The target was a type II toxin-antitoxin system death-on-curing family toxin from Thiothrix, possibly a single domain of it.

Target sequence: MMEFVLLTVEDVEYLHEQVLYPGELVGFAGDKSLAGVLARVENRLAYGLLSDVFELAATYAVVLAVGHVFNDGNKRTAFAAMNISLVLNGIEPTFDVMEAADLMVKAAQGHMDEPALAEWLRQQVYPTA

Starting minibinder sequence: RRRRRRRRRRRIKMEIVIGLAIAFGVIVYRRFARSEDEEEIFDALRRALVALRSFARFLDDDDEDWEEIDEALEELLAEMREAIREARRQ

The predicted pose of the binder on its target:
Amino acid sequence: MMEFVLLTVEDVEYLHEQVLYPGELVGFAGDKSLAGVLARVENRLAYGLLSDVFELAATYAVVLAVGHVFNDGNKRTAFAAMNISLVLNGIEPTFDVMEAADLMVKAAQGHMDEPALAEWLRQQVYPTA
Amino acid sequence: RRRRRRRRRRRIKMEIVIGLAIAFGVIVYRRFARSEDEEEIFDALRRALVALRSFARFLDDDDEDWEEIDEALEELLAEMREAIREARRQ
């Protein structure tokens, strides 16, 4: 069983609070559950569906961007969560920021899946000749 | 008018990036507070700096003066390292 450092609800709420512009709304959209969204990550781990840290980070990015858990700042929160999950698990997150921004937009639209994002992250950090 | 908007936007970005840096520091510390290897914490903070620089650029592709943001992040990280060393000596 792979052992990863996971994000808690408190971690993600803290990230959300920090990424908001003036005038944006703190907090959850409607009846959304951050605990429920993060439980999807834990379930994938429990079922052996995440093979490395890049798949973990990509899963955080996609579930937070698509999940629309917050009133505002969902993409920024997703990007921050993706980055800190890599950091906590020993990865220096070196990637092309403009490409990452485009991928986060696609993820928020539901047009990007976790395996594709994970592979992109892997190639950015460990480019092969 | 554009200079005033640029200065306000840069100030807002700086505030967001610094706030996020503090959040990253807290999250890293919570995970590594029991580590007997102090360098593990500092290595994680250094990786966090890379992530914060990426995040700063993610906020806006404007050709802002990133040197000021980089300097602020380096100074904050140095302060966090020193605070952690002091706390662990006691």
């Amino acid at each position: 069983m792979m052992e990863f450092v996971l994000l808690t609800v408190e971690d993600v709420e803290y990230l959300h609070e920090q990424v908001l512009y003036p005038g944006e709304l703190v907090g959850f959209a409607g009846d959304k559950s951050l605990a429920g969204v993060l439980a999807r990550v834990e379930n994938r781990l429990a079922y052996g569906l995440l093979s490395d840290v890049f798949e973990l980070a990509a899963t955080y990015a996609v579930v937070l961007a698509v999940g629309h858990v917050f009133n505002d700042g969902n993409k920024r929160t997703a990007f921050a969560a993706m980055n800190i999950s890599l950091v906590l698990n020993g990865i220096e997150p070196t990637f092309d920021v403009m490409e990452a921004a485009d991928l986060m937009v696609k993820a928020a639209q539901g047009h990007m899946d976790e395996p594709a994002l994970a592979e992109w992250l892997r190639q950015q950090v460990y480019p092969t000749a | 008018r554009r200079r005033r908007r640029r200065r306000r936007r840069r100030r807002i970005k700086m505030e967001i990036v610094i706030g996020l840096a503090i959040a990253f520091g807290v999250i890293v510390y919570r995970r590594f507070a029991r580590s007997e290897d102090e360098e593990e914490i500092f290595d994680a903070l250094r990786r966090a700096l890379v992530a914060l620089r990426s995040f700063a650029r993610f906020l806006d592709d404007d050709d802002e003066d990133w040197e000021e943001i980089d300097e602020a992040l380096e100074e904050l990280l140095a302060e966090m390292r020193e605070a952690i060393r002091e706390a662990r000596r006691q």

All structures and effects on binding described here came from computational prediction, not from laboratory measurement.

## Trial 1: D61P

D61P changed the binder's loop after helix 2, where the aspartate lay against target M98. With this substitution, the modelled complex seemed more tightly bound than the starting design, and it became the baseline. Proline touched the same methionine. Its nonpolar ring may have suited that neighbour better than a carboxylate, or it may have stiffened the loop.

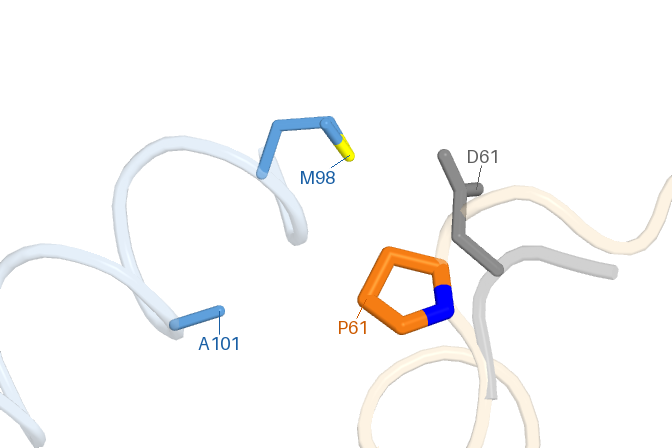
D61P beside target M98 and A101, with the old side chain in gray, the new one in orange and target residues in blue. Each close-up shows one of several predicted models, with close polar atoms joined by dashes; only those that persist from model to model count as bonds in the text.

## Trial 2: I27V and F58L

Binder I27, in helix 1, touched target D11, L15 and L88, while F58, in helix 2, sat among target K75, R76, F79, A101 and M104. Shrinking them with I27V and F58L badly hurt predicted binding, and the baseline was kept. V27 no longer reached L15, and L58 met only F79 and M98 on the target. Lost packing probably explained the drop, though the share due to each substitution was unknown.

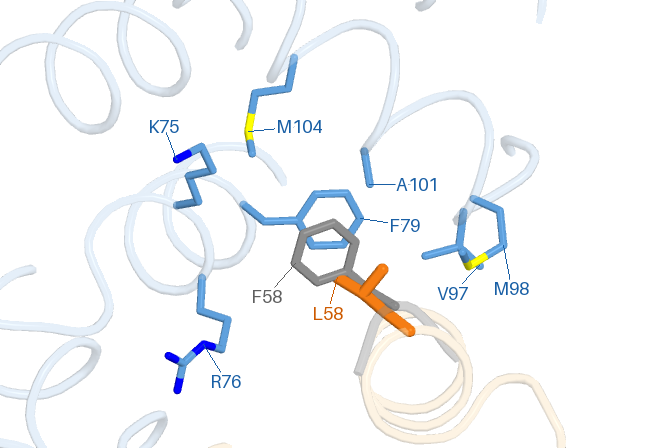
F58L with target K75, R76, F79, M98, A101 and M104.

## Trial 3: R47K and R57Q

Both substitutions fell in binder helix 2. R47 lay along target V87, G90, I91 and E92 and hydrogen-bonded to the V87 backbone, while R57 touched target V97. The R47K/R57Q variant was predicted to bind about as well as the baseline and was not adopted. The hydrogen bond disappeared but both positions kept their packing, suggesting that the arginines' aliphatic stems mattered more than their tips.

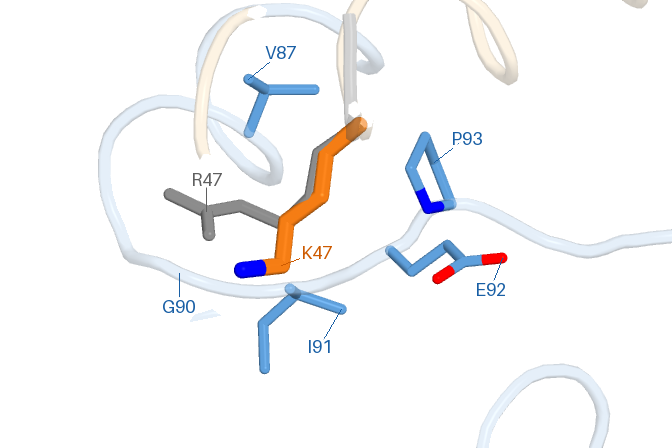
R47K alongside target V87, G90, I91 and E92.

## Trial 4: R31T and F55L

Binder R31, in helix 1, touched target V5 and L88, hydrogen-bonded to the L6 backbone and formed a salt bridge with D11. F55, in helix 2, contacted target V19, R76, F79 and A80. The binder with R31T and F55L was a comparable predicted hit to the baseline, which stayed in place. T31 kept only the nonpolar contacts, and L55 kept F79 and A80. Binder F32 newly reached target L88, perhaps offsetting some of the losses.

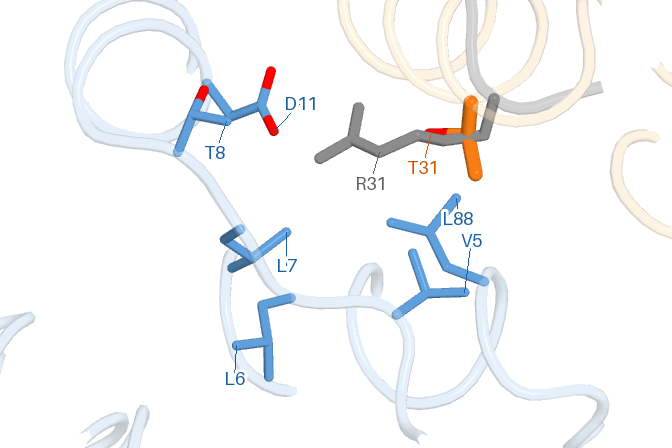
R31T near target V5, L6, D11 and L88.

## Trial 5: R31K

R31K swapped one positive side chain for another where the binder met target V5, L6, D11 and L88. With lysine installed, the binder was predicted to be roughly equivalent, so the baseline kept arginine. Lysine reproduced the packing, backbone hydrogen bond and salt bridge, as a long cationic residue might be expected to, and binder F32 again touched target L88.

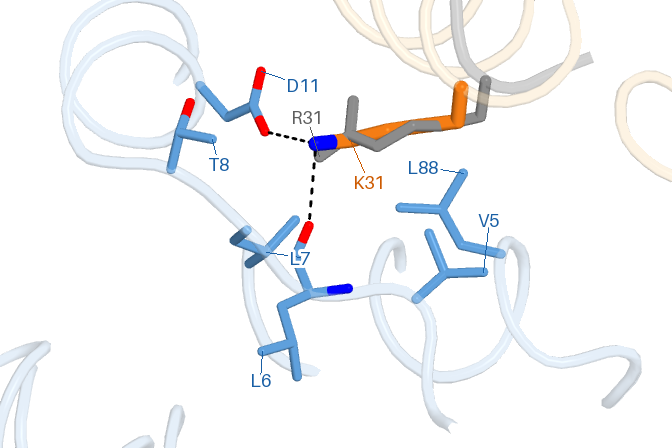
R31K with target V5, L6, D11 and L88.

## Trial 6: I27L and R46D

I27L altered the binder residue lying against target D11, L15 and L88. R46D reversed a charge in helix 2, at a position with no lasting target contact. For predicted binding the pair was beneficial, and both entered the baseline alongside P61.

L27 kept D11 and exchanged L15 and L88 for target I84, while D46 remained off the interface. Binder R31 lost its hydrogen bond and salt bridge. The contacts did not readily explain the gain: leucine's shape or the altered charge could have helped, and neither could be credited alone.

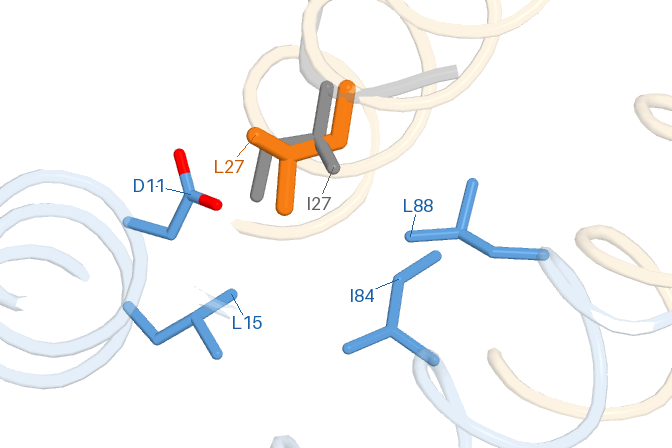
I27L among target D11, L15, I84 and L88.

## Trial 7: L27V and F58A

Binder L27 touched target D11 and I84, and F58 filled the site formed by target K75, R76, F79, A101 and M104. With L27V and F58A, the modelled complex seemed far more loosely bound, and both were discarded. V27 traded I84 for L88, and A58 reached only F79. Binder R31 regained its polar bonds without rescuing the design. Emptying the phenylalanine's site was a plausible cause, but V27 was present here as in trial 2 and could also have contributed.

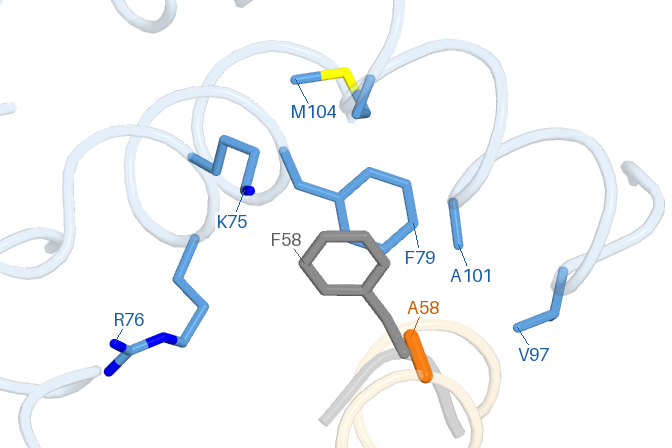
F58A facing target K75, R76, F79, A101 and M104.

## Trial 8: V28I and R31K

In binder helix 1, V28 only grazed target I84, V87 and L88, and R31 rested on target V5 and L88. V28I with R31K made little difference to predicted binding, leaving the baseline unchanged. I28 settled against I84, and K31 bonded to target D11 and the L6 backbone. Meanwhile binder R30 lost its own D11 salt bridge and L27 shifted from target I84 to L15, so contacts seemed mostly to have been redistributed.

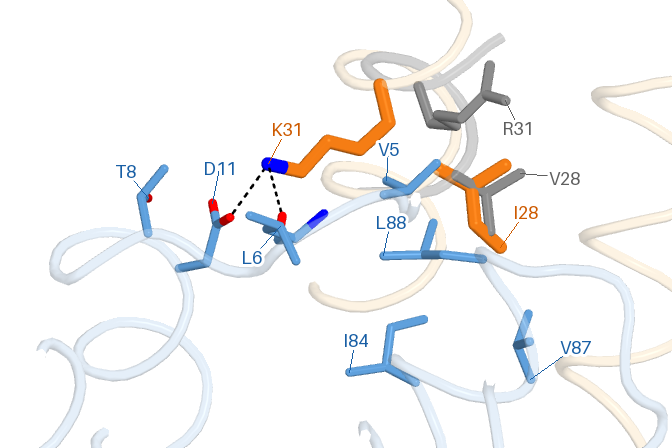
V28I and R31K near target V5, L6, D11, I84, V87 and L88.

## Trial 9: I16L and E36G

Binder I16, in helix 1, packed against target V19 and Y21, whereas E36 sat in a loop without a steady target contact. For the I16L/E36G variant, the interface was predicted to bind much as before, and neither substitution was kept. L16 preserved both contacts and added target Q18, while G36 stayed off the interface. A similarly sized hydrophobic residue apparently served this target loop equally well.

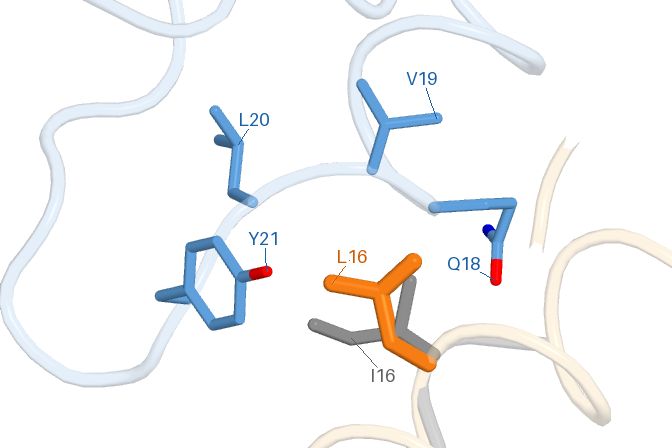
I16L beside target Q18, V19 and Y21.

## Trial 10: S54N and W66E

Binder S54, in helix 2, touched target F79, and W66, in helix 3, had no consistent contact with the target. The binder with S54N and W66E was a predicted hit on a par with the baseline and was set aside. N54 additionally reached target F95 and V97 and hydrogen-bonded to N83 and the P93 backbone. E66 made no steady contact, and binder F58 lost target M104. The new bonds may only have repaid the cost of stripping water from the amide.

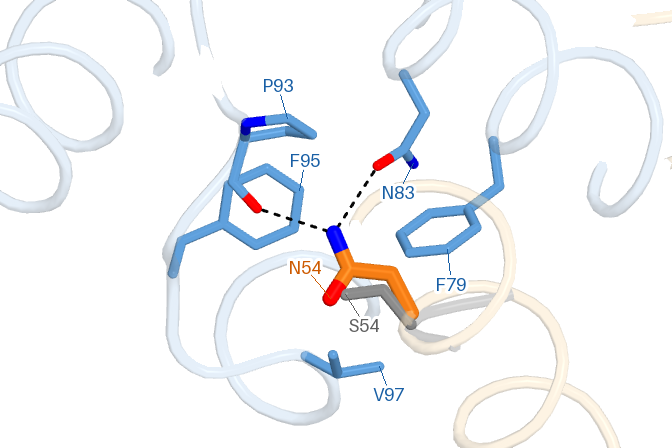
S54N with target F79, N83, P93, F95 and V97.

## Trial 11: I16L

I16L was next made alone, at the binder position covering target V19 and Y21. With it installed, the binder was predicted to be about equivalent, and isoleucine stayed. Leucine again added target Q18 to those contacts. This indicated that E36G had not been hiding a leucine benefit in trial 9.

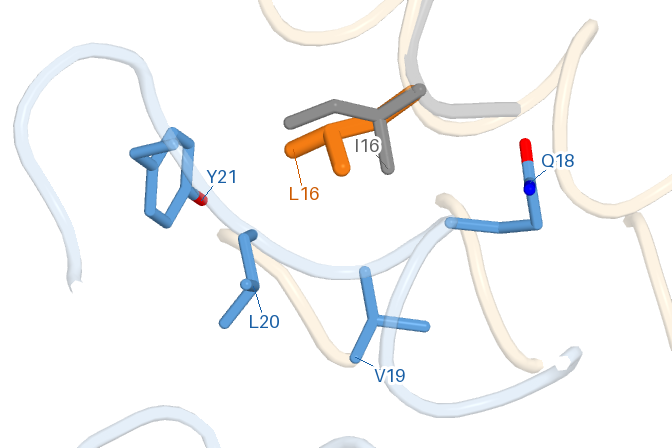
I16L on its own, next to target Q18, V19 and Y21.

## Trial 12: I16V and I22V

These substitutions each trimmed a carbon from binder helix 1, where I16 met target V19 and Y21 and I22 brushed target Y14. For predicted binding they were essentially inconsequential, and the baseline stood. V16 still reached both partners and V22 remained marginal, although binder S54 lost target F79. Position 16 appeared to accept modest variation in hydrophobic size.

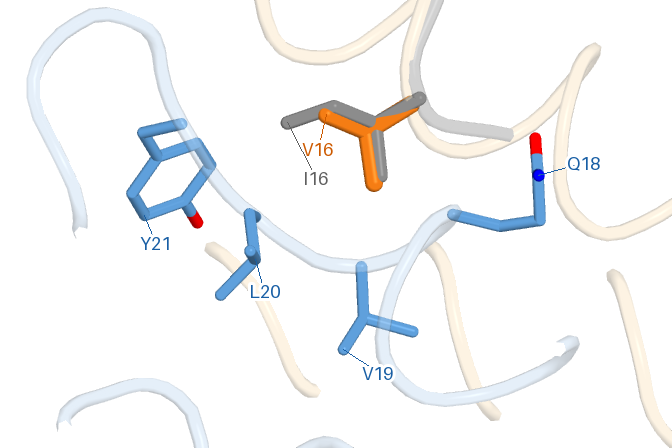
I16V against target V19 and Y21.

## Trial 13: L27I and V28I

L27I restored the binder's original residue where leucine touched target D11 and I84, and V28I enlarged a neighbour that skimmed target I84, V87 and L88. With both, the modelled complex seemed about as tightly bound, and the baseline was retained. I27 returned to target L15 and L88, I28 covered I84 and V87, and binder R31 recovered its polar bonds. Leucine therefore did not look essential, though I28 might have compensated for its removal.

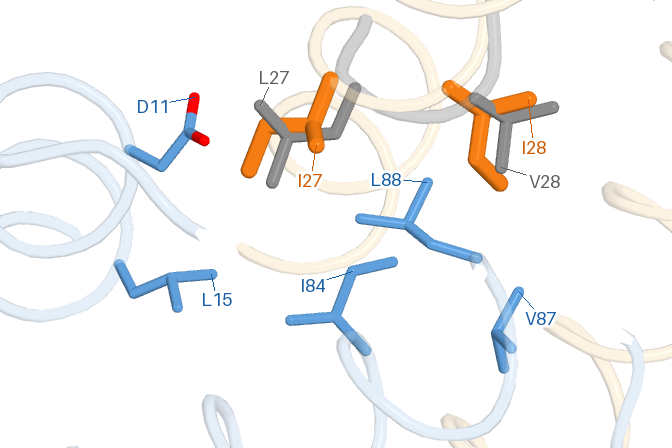
L27I and V28I with target D11, L15, I84, V87 and L88.

## Trial 14: I16R and A23H

In binder helix 1, I16 lay on target V19 and Y21, and A23 on target Y14. I16R with A23H greatly hurt predicted binding and was rejected. R16 gave up its packing for a hydrogen bond to the backbone of target L20. H23 kept Y14, reached target L15 and bonded to the D11 backbone, while binder L20, F24 and V26 each lost some packing. Larger polar residues probably disturbed this hydrophobic face, though either could have been responsible.

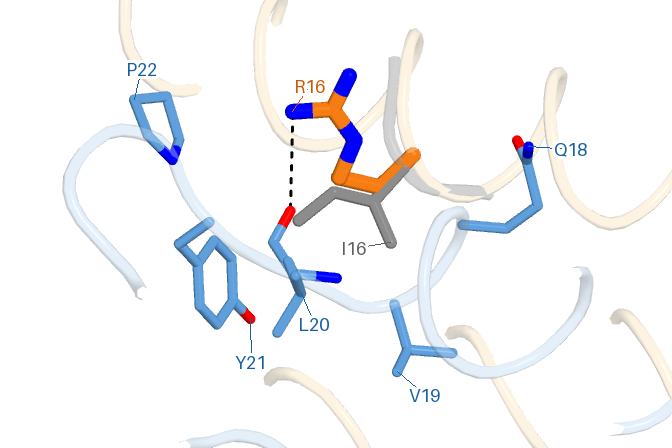
I16R near target V19, L20 and Y21.

## Trial 15: F58R

F58R alone replaced the binder ring held among target K75, R76, F79, A101 and M104. This variant's interface was predicted to bind far worse, so phenylalanine stayed. Arginine left all those partners and touched only target V97, and binder I16, F24 and S54 also lost contacts. A positive charge was probably ill suited to a hydrophobic site bordered by lysine and arginine. With leucine and alanine also having lost packing here, the simplest inference was that the site needed a large nonpolar ring.

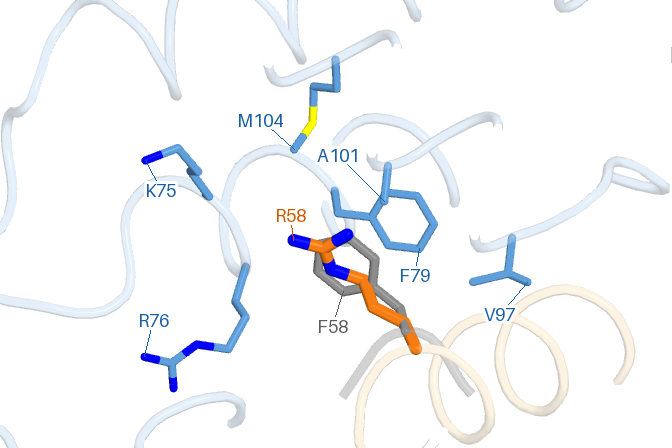
F58R with target K75, R76, F79, V97, A101 and M104.

## Trial 16: F24H and R47E

Binder F24, in helix 1, packed against target L15, A80 and I84. R47 ran along target V87, G90, I91 and E92, bonding to the V87 backbone. The binder with F24H and R47E was a much weaker predicted hit than the baseline and was dropped. H24 retained only I84, and E47 lost I91 and the hydrogen bond. A new backbone bond from binder A51 to target N83 did not compensate. Histidine may have been too polar for its site, glutamate may have been repelled by target E92, or both.

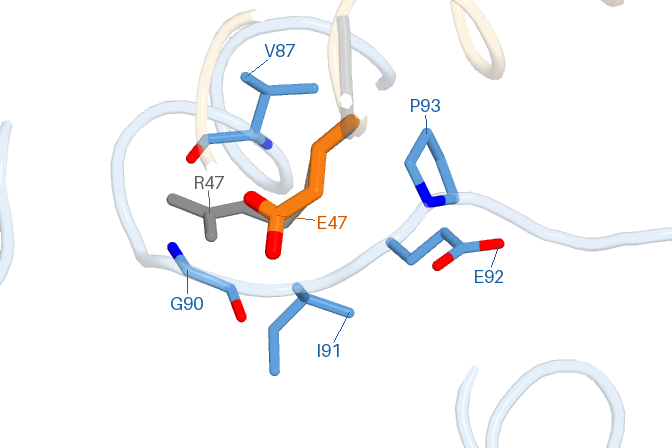
R47E alongside target V87, G90, I91 and E92.

## Trial 17: S54N

S54N was made singly, replacing the binder serine that touched target F79. With asparagine installed, the binder was predicted to be roughly equivalent, and serine was retained. N54 again added packing with target F95 and V97 and hydrogen bonds to N83 and the P93 backbone, but binder F55 lost F79. Even without W66E the extra contacts brought no clear gain, perhaps because of desolvation or disturbed packing nearby.

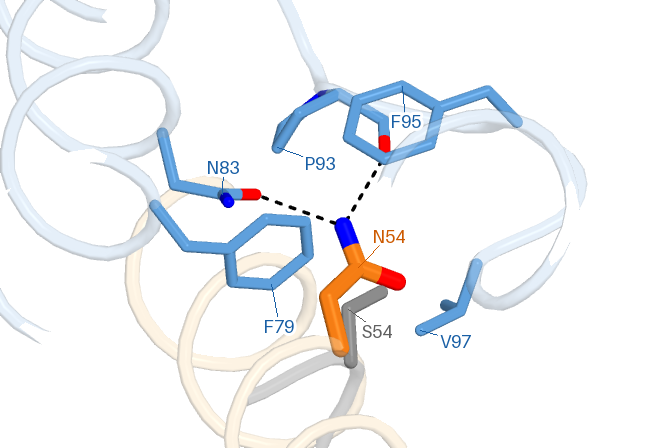
S54N on its own, among target F79, N83, P93, F95 and V97.

## Trial 18: L49Q

L49Q made a polar residue of a binder helix 2 leucine that had no stable contact with the target. For predicted binding it had little consequence, and it was not carried forward. Glutamine also stayed clear of the target, which probably explained the tolerance.

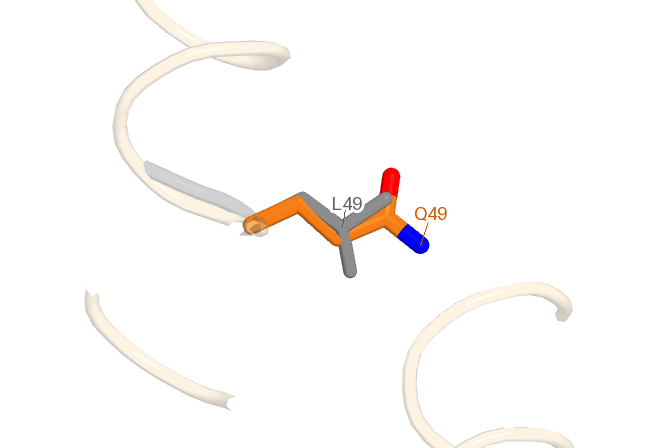
L49Q, with no target residue near enough to be drawn.

## The final design

The best design overall was the baseline from trial 6, carrying I27L, R46D and D61P. It was predicted to bind better than the starting design, with a confidently modelled interface.

Final sequence: RRRRRRRRRRRIKMEIVIGLAIAFGVLVYRRFARSEDEEEIFDALDRALVALRSFARFLDPDDEDWEEIDEALEELLAEMREAIREARRQ

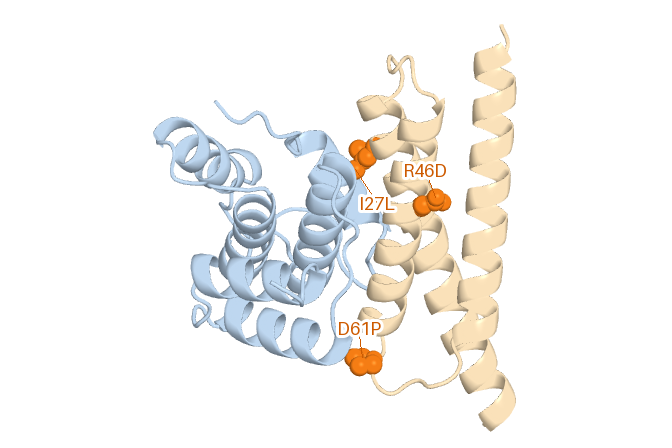
The whole final complex, with the target in pale blue, the binder in pale orange and side chains that differ from the start as orange spheres.

## What the predictions favored

The predictions favored a largely hydrophobic interface carried by binder helices 1 and 2. The clearest preference was for phenylalanine at binder position 58, against target K75, R76, F79, A101 and M104. Just beyond it, proline at 61 was preferred to aspartate beside target M98.

Along helix 1, the favored designs had isoleucine, leucine or valine at 16 against target V19 and Y21, alanine at 23 against Y14, phenylalanine at 24 against L15, A80 and I84, and leucine or isoleucine at 27. In helix 2, arginine or lysine suited position 47 near target E92, and leucine was tolerated in place of F55. Aspartate at 46 accompanied a predicted gain without being tested alone. Binder I12, L20, V26, V50, A51 and L59 also packed against the target but were never varied.

The predictions argued against arginine at 58 and, on the evidence of paired substitutions only, against smaller residues at 58, valine at 27, polar residues at 16, 23 and 24, and glutamate at 47. Extra polar bonds from positions 31 and 54 brought no clear predicted benefit, so preserving nonpolar packing appeared to be the higher priority.